Client: A lysine on one of the target's helices hydrogen bonds to the backbone of two consecutive antibody residues and rests against a phenylalanine. What does the surface around it want from a binder?

The target is a P-II family nitrogen regulator from Nitrososphaerota: MLKIEAIIRSSMLQDIQAILAKNGIPTFSVYQVQITGVHKAHKSLRYKTSDFIPKSKIEILCPDNAGDEIVKIIQDTARTGEKGDGIVYVYNINKLVKIRNGDVGEKALS

The starting antibody Fv is: VH: QVQLVQSGAEVKKPGASVKVSCKAFGYTLTDYVLHWVRQAPGQGLEWVGWIKPGHDFANYAQKFQGRVTMTRDTSISTAYMELSRLRSDDTAVYYCARTLYAGSGFDIWGQGTMVTVSS VL: DIQMTQSPSSVSASVGDRVTIACRASESISKFLNWYQQRPGKAPQLLIYAASRLQSGVPSRFSGSGSGTDFTLTINSLQPEDFATYYCQQLWDIPLTFGGGTKLEIK

Modelled complex:
């Protein structure tokens, strides 16, 4: 079992959701985060510091054999080639339980 | 029926520009990645670039960077590839093709547009 | 750029034969590899995606295998309509490069 996390531009969320849904992943968690920015984000630069830039964070639980496809979907959909495209990273999950009925592992996702 | 229909053949002189159109039928153009691929006479396939769904972000193979622009007009379900400063080695059939995401299959291809560059 | 080396460049075969075409990537591409068939004067047609998944409408005599750097396309019981040029393509990173092609000719 895998947990996939991504930090992306919020403007890309709808596109990622649509493509994930078409590939059998209709639900995932999303929340807003702020990350440090390292660009001259202000025209009035008296002192250059990192600004906090709002981004969206996605969290997806999936079977091991779906991980590479989900990472590729997120990467390719969110990619512009410019700074700020974000990152995708993956964790192993040792235990996954569906609260309603006690299903474990892959069954807990259905 | 899902299909991509391209504009007709073009003959250009070196230094000119060409703009090839690709009209989508039976699906929403902005739900898929659109690619451009070319094939010189008697040669293999070469990826030119893509334009992604939801935004006008495009990425190009390095050899076309600075000479190619990919755009779309969603109001008429049409994508465009413009190649400038044409040379004789740009003579090829240019295809548009779609994928759901870039790592998936190119399941629908346009019929191709022959672009001939000759002095 | 990821280079795709396709072999053989051509193969001569008879109807009913089993044909295997190889494709090698210069670095690991996981399973992000497609196979296409192209008949003369036509656009390419998708046969296999994700290394081994058969595209809808493609006959079951076509199969793909491999992961990482080494991939194969196999055609079991070759039919007259299978005489065409075949291309592999990596989809791991841009530019999305193709192999040089394999021309399958009637013997």
């Amino acid at each position: 079992m895998l947990k996939i996390e991504a930090i992306i531009r919020s403007s890309m969320l709808q596109d990622i959701q649509a493509i994930l849904a078409k590939n059998g992943i209709p639900t995932f968690s999303v929340y807003q985060v702020q990350i440090t920015g390292v660009h001259k984000a202000h025209k009035s630069l008296r002192y250059k510091t990192s600004d906090f830039i709002p981004k969206s964070k996605i969290e997806i639980l999936c079977p091991d054999n779906a991980g590479d496809e989900i990472v590729k979907i997120i990467q390719d959909t969110a990619r512009t080639g410019e700074k700020g495209d974000g990152i995708v990273y993956v964790y192993n999950i040792n235990k996954l339980v569906k609260i309603r009925n006690g299903d474990v592992g892959e069954k807990a996702l259905s | 029926q899902v299909q991509l229909v391209q504009s007709g053949a073009e003959v250009k002189k070196p230094g000119a520009s060409v703009k090839v159109s690709c009209k989508a039928f039976g699906y929403t153009l902005t739900d898929y990645v659109l690619h451009w691929v070319r094939q010189a006479p008697g040669q293999g396939l070469e990826w030119v670039g893509w334009i992604k769904p939801g935004h006008d972000f495009a990425n190009y193979a390095q050899k076309f960077q600075g000479r190619v622009t990919m755009t779309r007009d969603t109001s008429i379900s049409t994508a465009y590839m413009e190649l400038s400063r044409l040379r004789s080695d740009d003579t090829a059939v240019y295809y548009c093709a779609r994928t759901l995401y870039a790592g998936s299959g190119f399941d629908i291809w346009g019929q191709g547009t022959m672009v001939t560059v000759s002095s | 750029d990821i280079q795709m080396t396709q072999s053989p460049s051509s193969v001569s075969a008879s109807v009913g034969d089993r044909v295997t075409i190889a494709c090698r990537a210069s670095e690991s591409i996981s399973k992000f590899l497609n196979w296409y068939q192209q008949r003369p004067g036509k656009a390419p047609q998708l046969l296999i995606y994700a290394a081994s998944r058969l595209q809808s409408g493609v006959p079951s005599r076509f199969s793909g295998s491999g992961s990482g750097t080494d991939f194969t396309l196999t055609i079991n019981s070759l039919q007259p309509e299978d005489f065409a040029t075949y291309y592999c393509q990596q989809l791991w990173d841009i530019p999305l490069t193709f192999g040089g092609g394999t021309k399958l000719e009637i013997k």

Consultant: All structures and outcomes here are predicted, not measured, so real binding may differ. HC and LC mark the antibody's heavy and light chains, each numbered sequentially; residues without a chain label are the target's.

Client: How does HC Gly54Lys fare?

Consultant: It scores above the start and becomes the parent, the design that further substitutions build on. In CDR-H2, glycine only grazes Asp15, whereas lysine lies against it and forms a salt bridge. That charge pairing probably explains the gain, though HC Lys52 and HC Leu100 also add contacts.

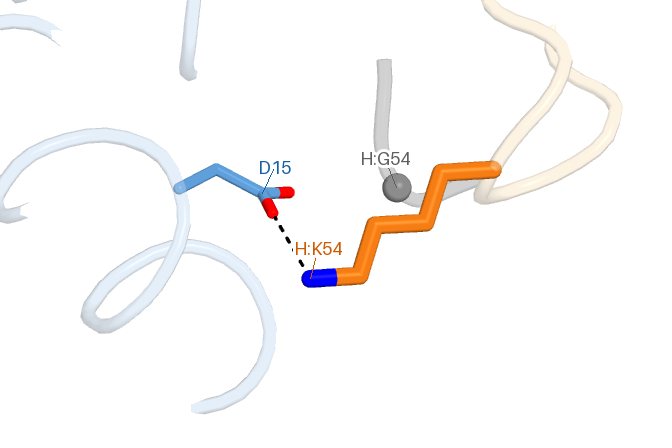
HC Gly54Lys beside Asp15, with the old side chain gray, the new one orange and target residues blue. The close-ups each come from a single predicted structure, whose polar contacts are dashed; the text follows the consensus of the predictions, so the two can differ.

Client: What about HC Tyr101Phe/LC Phe32Ile/LC Leu91Val?

Consultant: It is a predicted loss. HC Phe101 keeps the tyrosine's packing with Ile19, Ile73 and Asp76 but leaves Lys72. LC Ile32 keeps Lys72 but leaves Asp68, while LC Val91 preserves the backbone bond to Lys72. Thinner packing along this helix may be responsible.

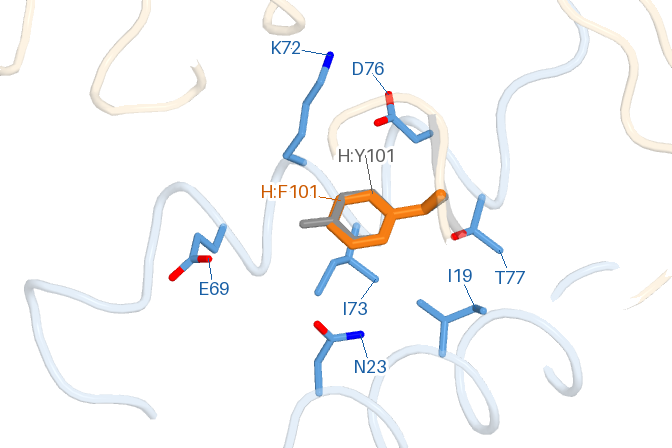
HC Tyr101Phe with Ile19, Lys72, Ile73 and Asp76.

Client: And HC His55Val/LC Ile94Tyr?

Consultant: This variant scores below the parent. HC His55 touches Met12 and hydrogen bonds to Asp15; valine, with no polar group, meets Thr80 instead. LC Tyr94 only brushes Arg79, where isoleucine packed, and LC Asp93 loses its salt bridge to that arginine. Either substitution could be at fault.

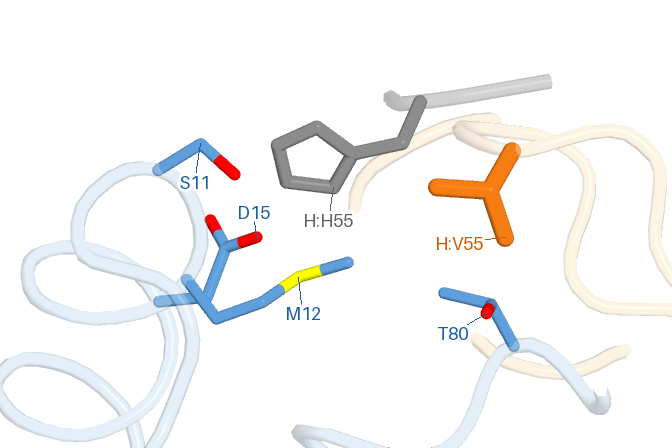
HC His55Val with Met12, Asp15 and Thr80.

Client: What happens with HC Lys52Ser/HC Phe57Leu/LC Ser30Arg?

Consultant: A large predicted loss, with no reliable pose. In the parent, HC Lys52 bonds to the backbone of Asp76, Thr77 and Arg79, HC Phe57 covers Met12 and Thr80, and LC Ser30 bonds to Asp68. Serine is probably too short to replace the lysine, but the three effects cannot be separated.

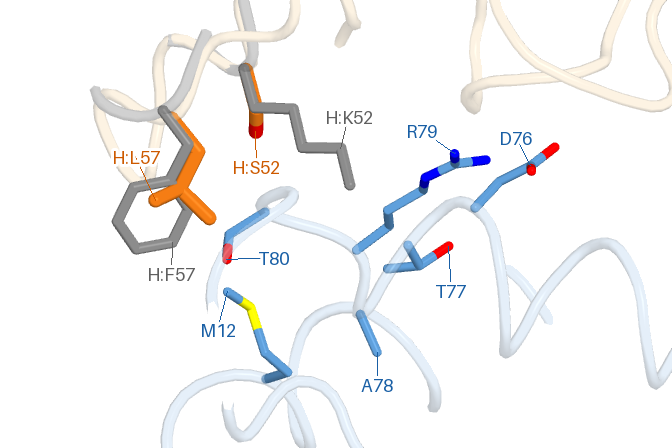
HC Lys52Ser/HC Phe57Leu laid onto the parent's pose, near Met12 and Asp76 through Thr80.

Client: How about HC Asn59His?

Consultant: It is predicted to be tolerated, scoring about level, and the parent stays. Asparagine's hydrogen bond to the Thr80 backbone disappears and histidine finds no lasting contact, which suggests that bond is dispensable.

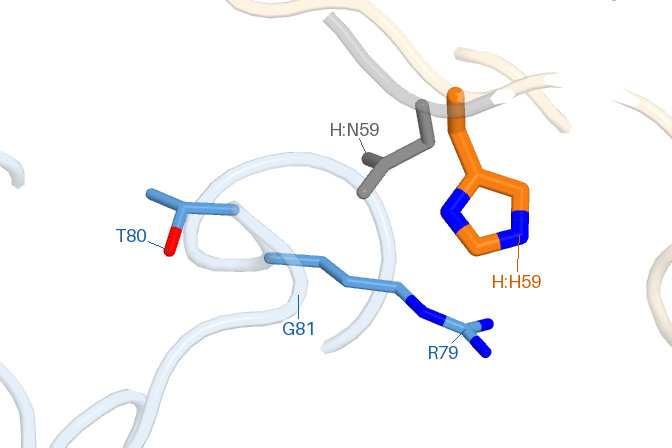
HC Asn59His with Arg79, Thr80 and Gly81.

Client: And HC His55Tyr/HC Phe57Pro/LC Phe32Leu?

Consultant: That scores far below the parent and cannot be placed confidently. It alters residues that meet Met12, Asp15, Thr80, Asp68 and Lys72. Proline might also distort CDR-H2, though that is conjecture.

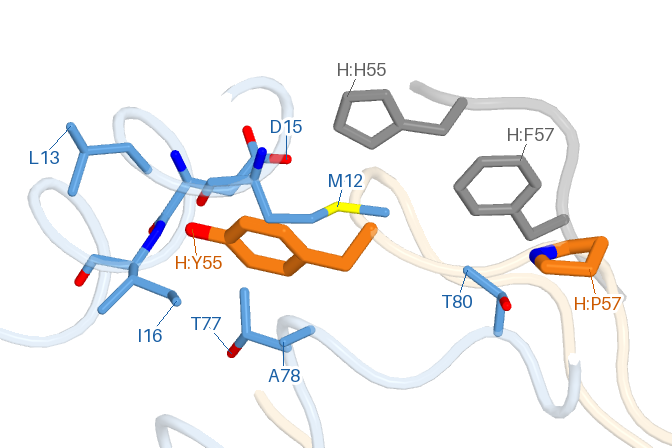
HC His55Tyr/HC Phe57Pro laid onto the parent's pose, near Met12, Asp15 and Thr80.

Client: What does HC Phe57Leu do alone?

Consultant: It scores about the same as the parent and is not kept. Leucine holds Thr80 but releases Met12, so the ring seems optional. This points toward HC Lys52Ser or LC Ser30Arg in the earlier variant containing this leucine.

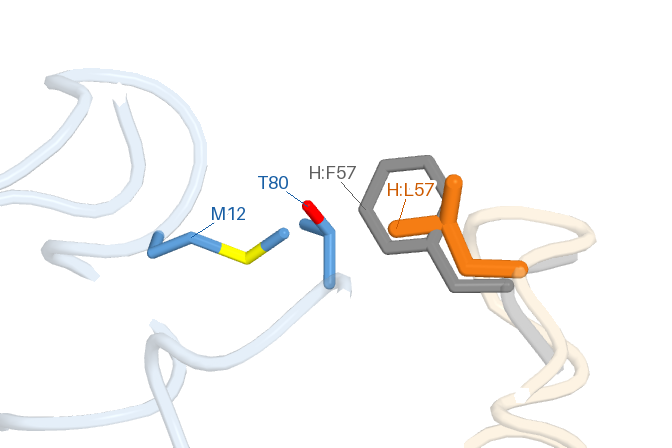
HC Phe57Leu with Met12 and Thr80.

Client: What of HC His55Met/HC Tyr101Glu/LC Ile94Trp?

Consultant: The combination is predicted to be severely damaging, leaving no trustworthy pose. Glutamate would put a negative charge where tyrosine meets Ile19, Ile73 and the acidic Asp76, plausibly a poor match. The other substitutions may disturb contacts with Asp15 and Arg79.

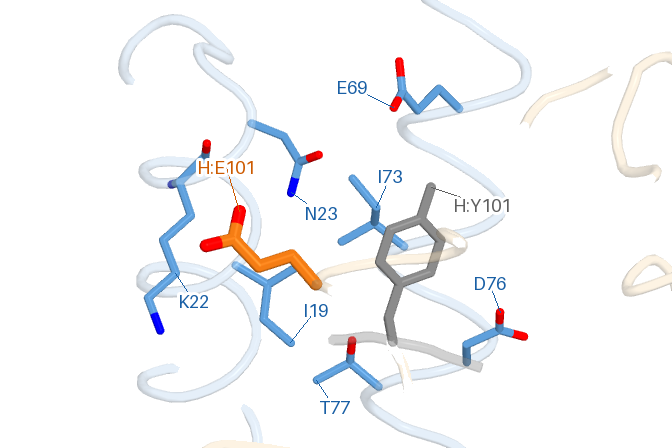
HC Tyr101Glu laid onto the parent's pose, near Ile19, Glu69, Ile73 and Asp76.

Client: And HC Lys52Leu/LC Phe32His?

Consultant: It brings a large predicted loss, and its placement is uncertain. Leucine cannot donate the lysine's hydrogen bonds to the target backbone, and histidine offers Asp68 and Lys72 a smaller, more polar ring. Both could matter.

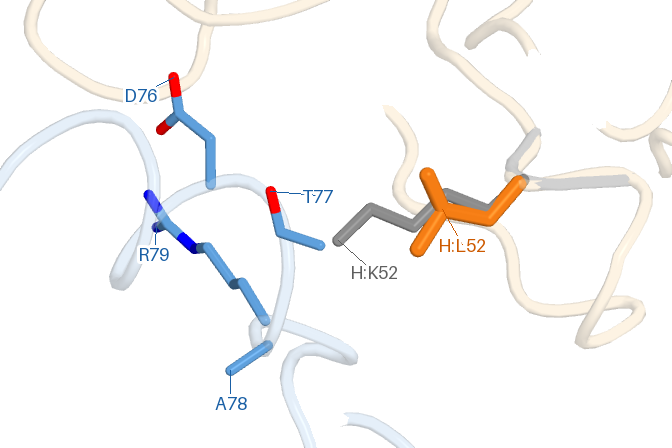
HC Lys52Leu laid onto the parent's pose, near Asp76 through Arg79.

Client: How does HC Ala102Ile/LC Leu91Gly compare?

Consultant: The pair is predicted to be advantageous and becomes the parent. In CDR-H3, isoleucine keeps alanine's packing against Asp76 and adds a hydrogen bond through its own backbone. LC Gly91 still bonds to Lys72, which requires no side chain. The loops may settle better together, despite HC Tyr101 leaving Ile19, but neither substitution can be credited alone.

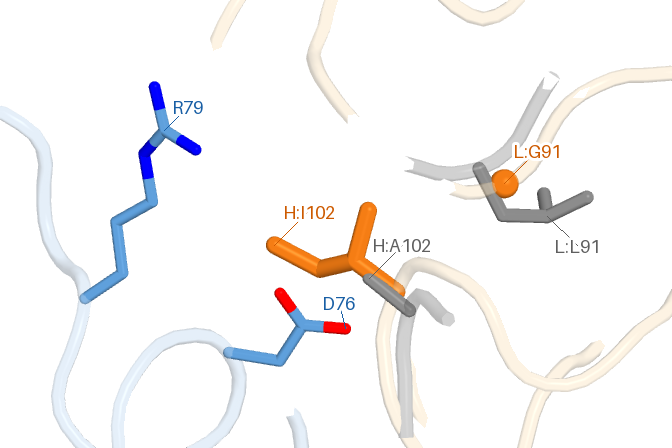
HC Ala102Ile/LC Leu91Gly with Asp76 and Arg79.

Client: What about LC Phe32Arg?

Consultant: It scores far below the parent. Phenylalanine lies against Asp68 and Lys72; arginine keeps Lys72 and forms salt bridges with Glu69 and Asp76. However, the bonds from HC Ile102 to Asp76 and LC Ser30 to Asp68 vanish. New charge pairs apparently cannot repay losing the ring and unsettling its neighbors.

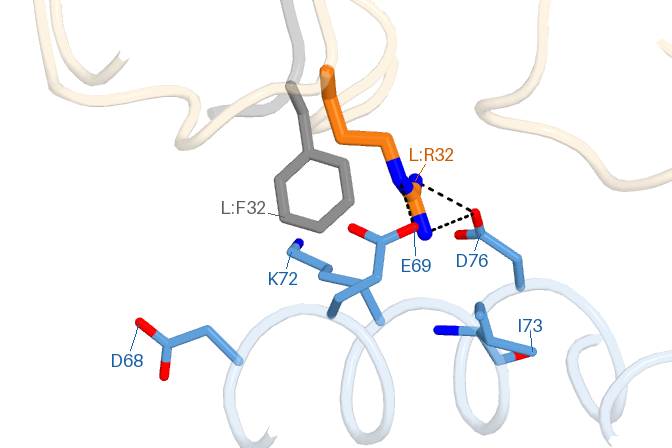
LC Phe32Arg with Asp68, Glu69, Lys72 and Asp76.

Client: And LC Ile94Tyr by itself?

Consultant: That is a predicted loss. Both side chains rest against Arg79, so the contacts do not explain it.

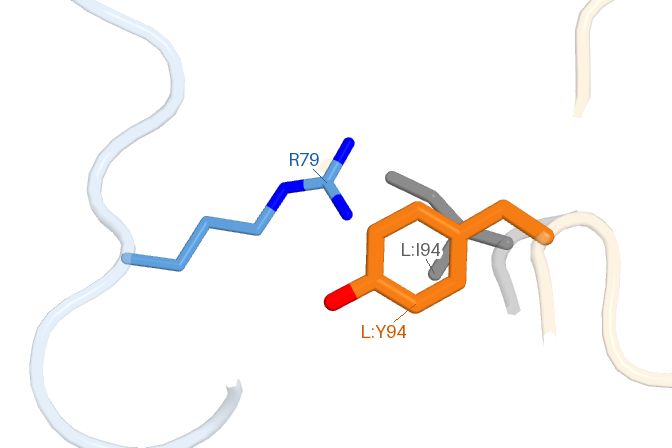
LC Ile94Tyr beside Arg79.

Client: What comes of HC Leu29Phe/HC Phe57Ile/LC Trp92Tyr?

Consultant: A predicted gain, and all three pass into the parent. HC position 29 has no stable target contact before or after. HC Ile57 keeps Thr80 but leaves Met12, LC Tyr92 retains the backbone bond to Lys72, and HC Asn59 regains its bond to Thr80, absent in the previous parent. Since that bond seemed dispensable, the cause is unclear.

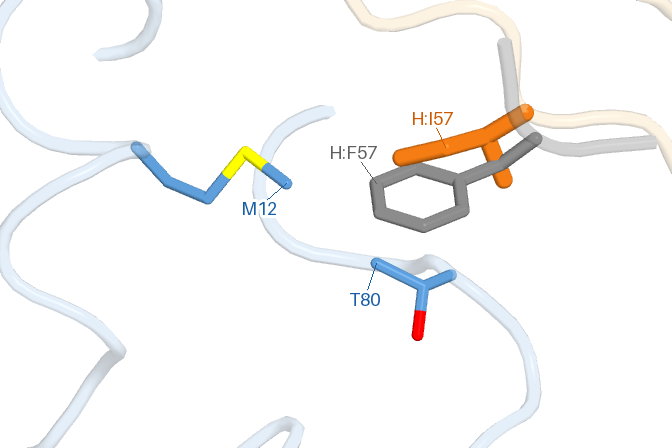
HC Phe57Ile with Met12 and Thr80.

Client: How about HC His55Tyr/HC Ile57Ser/HC Leu100Met?

Consultant: This variant is predicted to be strongly damaging. No new residue holds a steady contact, so HC position 55 gives up Met12 and Asp15, position 57 gives up Thr80, and position 100 gives up Ile19 and Lys22. The combined loss likely explains the result.

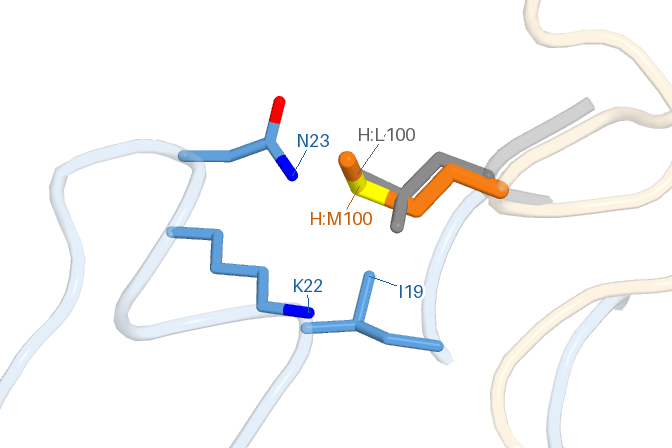
HC Leu100Met with Ile19, Lys22 and Asn23.

Client: And HC Tyr32Glu/LC Lys31Glu/LC Phe32Trp?

Consultant: It scores far below the parent. HC Glu32 turns a glancing contact with Lys22 into a salt bridge, but HC Leu100 stops packing there, as does HC Lys54 at Asp15. LC Trp32 keeps Glu69 and Lys72 but loses Asp68. LC Glu31 loses lysine's faint contacts with Asn65 and Glu69, perhaps through charge repulsion. Again, an added salt bridge guarantees nothing.

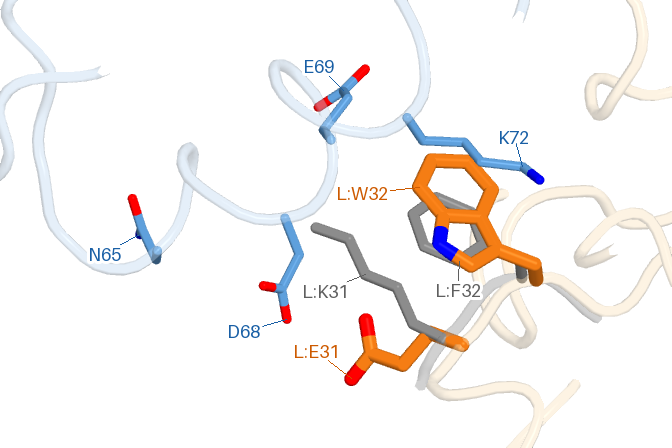
LC Phe32Trp/LC Lys31Glu with Asn65, Asp68, Glu69 and Lys72.

Client: Which design ranks highest overall?

Consultant: The one carrying HC Leu29Phe/HC Gly54Lys/HC Phe57Ile/HC Ala102Ile/LC Leu91Gly/LC Trp92Tyr. It scores far above the start, with a confidently predicted interface.

Its sequence is: VH: QVQLVQSGAEVKKPGASVKVSCKAFGYTFTDYVLHWVRQAPGQGLEWVGWIKPKHDIANYAQKFQGRVTMTRDTSISTAYMELSRLRSDDTAVYYCARTLYIGSGFDIWGQGTMVTVSS VL: DIQMTQSPSSVSASVGDRVTIACRASESISKFLNWYQQRPGKAPQLLIYAASRLQSGVPSRFSGSGSGTDFTLTINSLQPEDFATYYCQQGYDIPLTFGGGTKLEIK

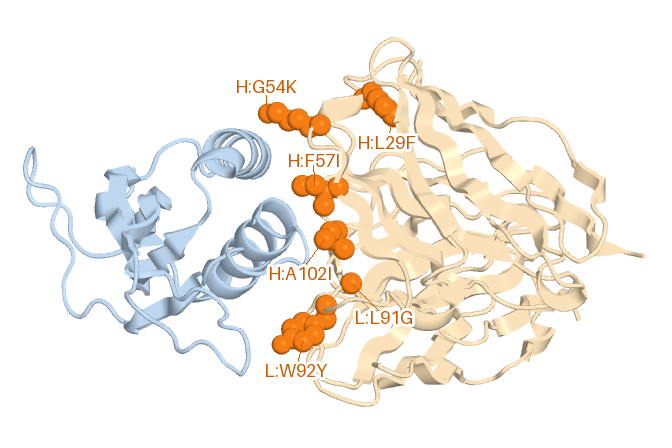
The final complex, with the target pale blue, the binder pale orange and side chains that differ from the start as orange spheres.

Client: So what does this target want?

Consultant: In CDR-H2, the predictions favor HC Lys54 as a positive partner for Asp15, HC His55 bonding beside it, and HC Lys52 donating hydrogen bonds to the backbone of Asp76, Thr77 and Arg79. HC position 57 accepts several hydrophobic side chains against Thr80. In CDR-H3, they favor the nonpolar surfaces of HC Leu100, HC Tyr101 and HC Ile102 across the helices. Support for HC Lys52, HC His55 and these CDR-H3 residues comes only from contacts and combined substitutions.

Around Lys72, they favor the ring of LC Phe32 and backbone bonds from LC positions 91 and 92, where smaller side chains can serve. At Arg79, they favor the acidic LC Asp93 and the aliphatic LC Ile94.

They argue most directly against arginine at LC position 32 and tyrosine at LC position 94. More tentatively, they discourage replacing HC Lys52 or HC His55, placing an acid at HC position 101, or trading established packing for extra salt bridges.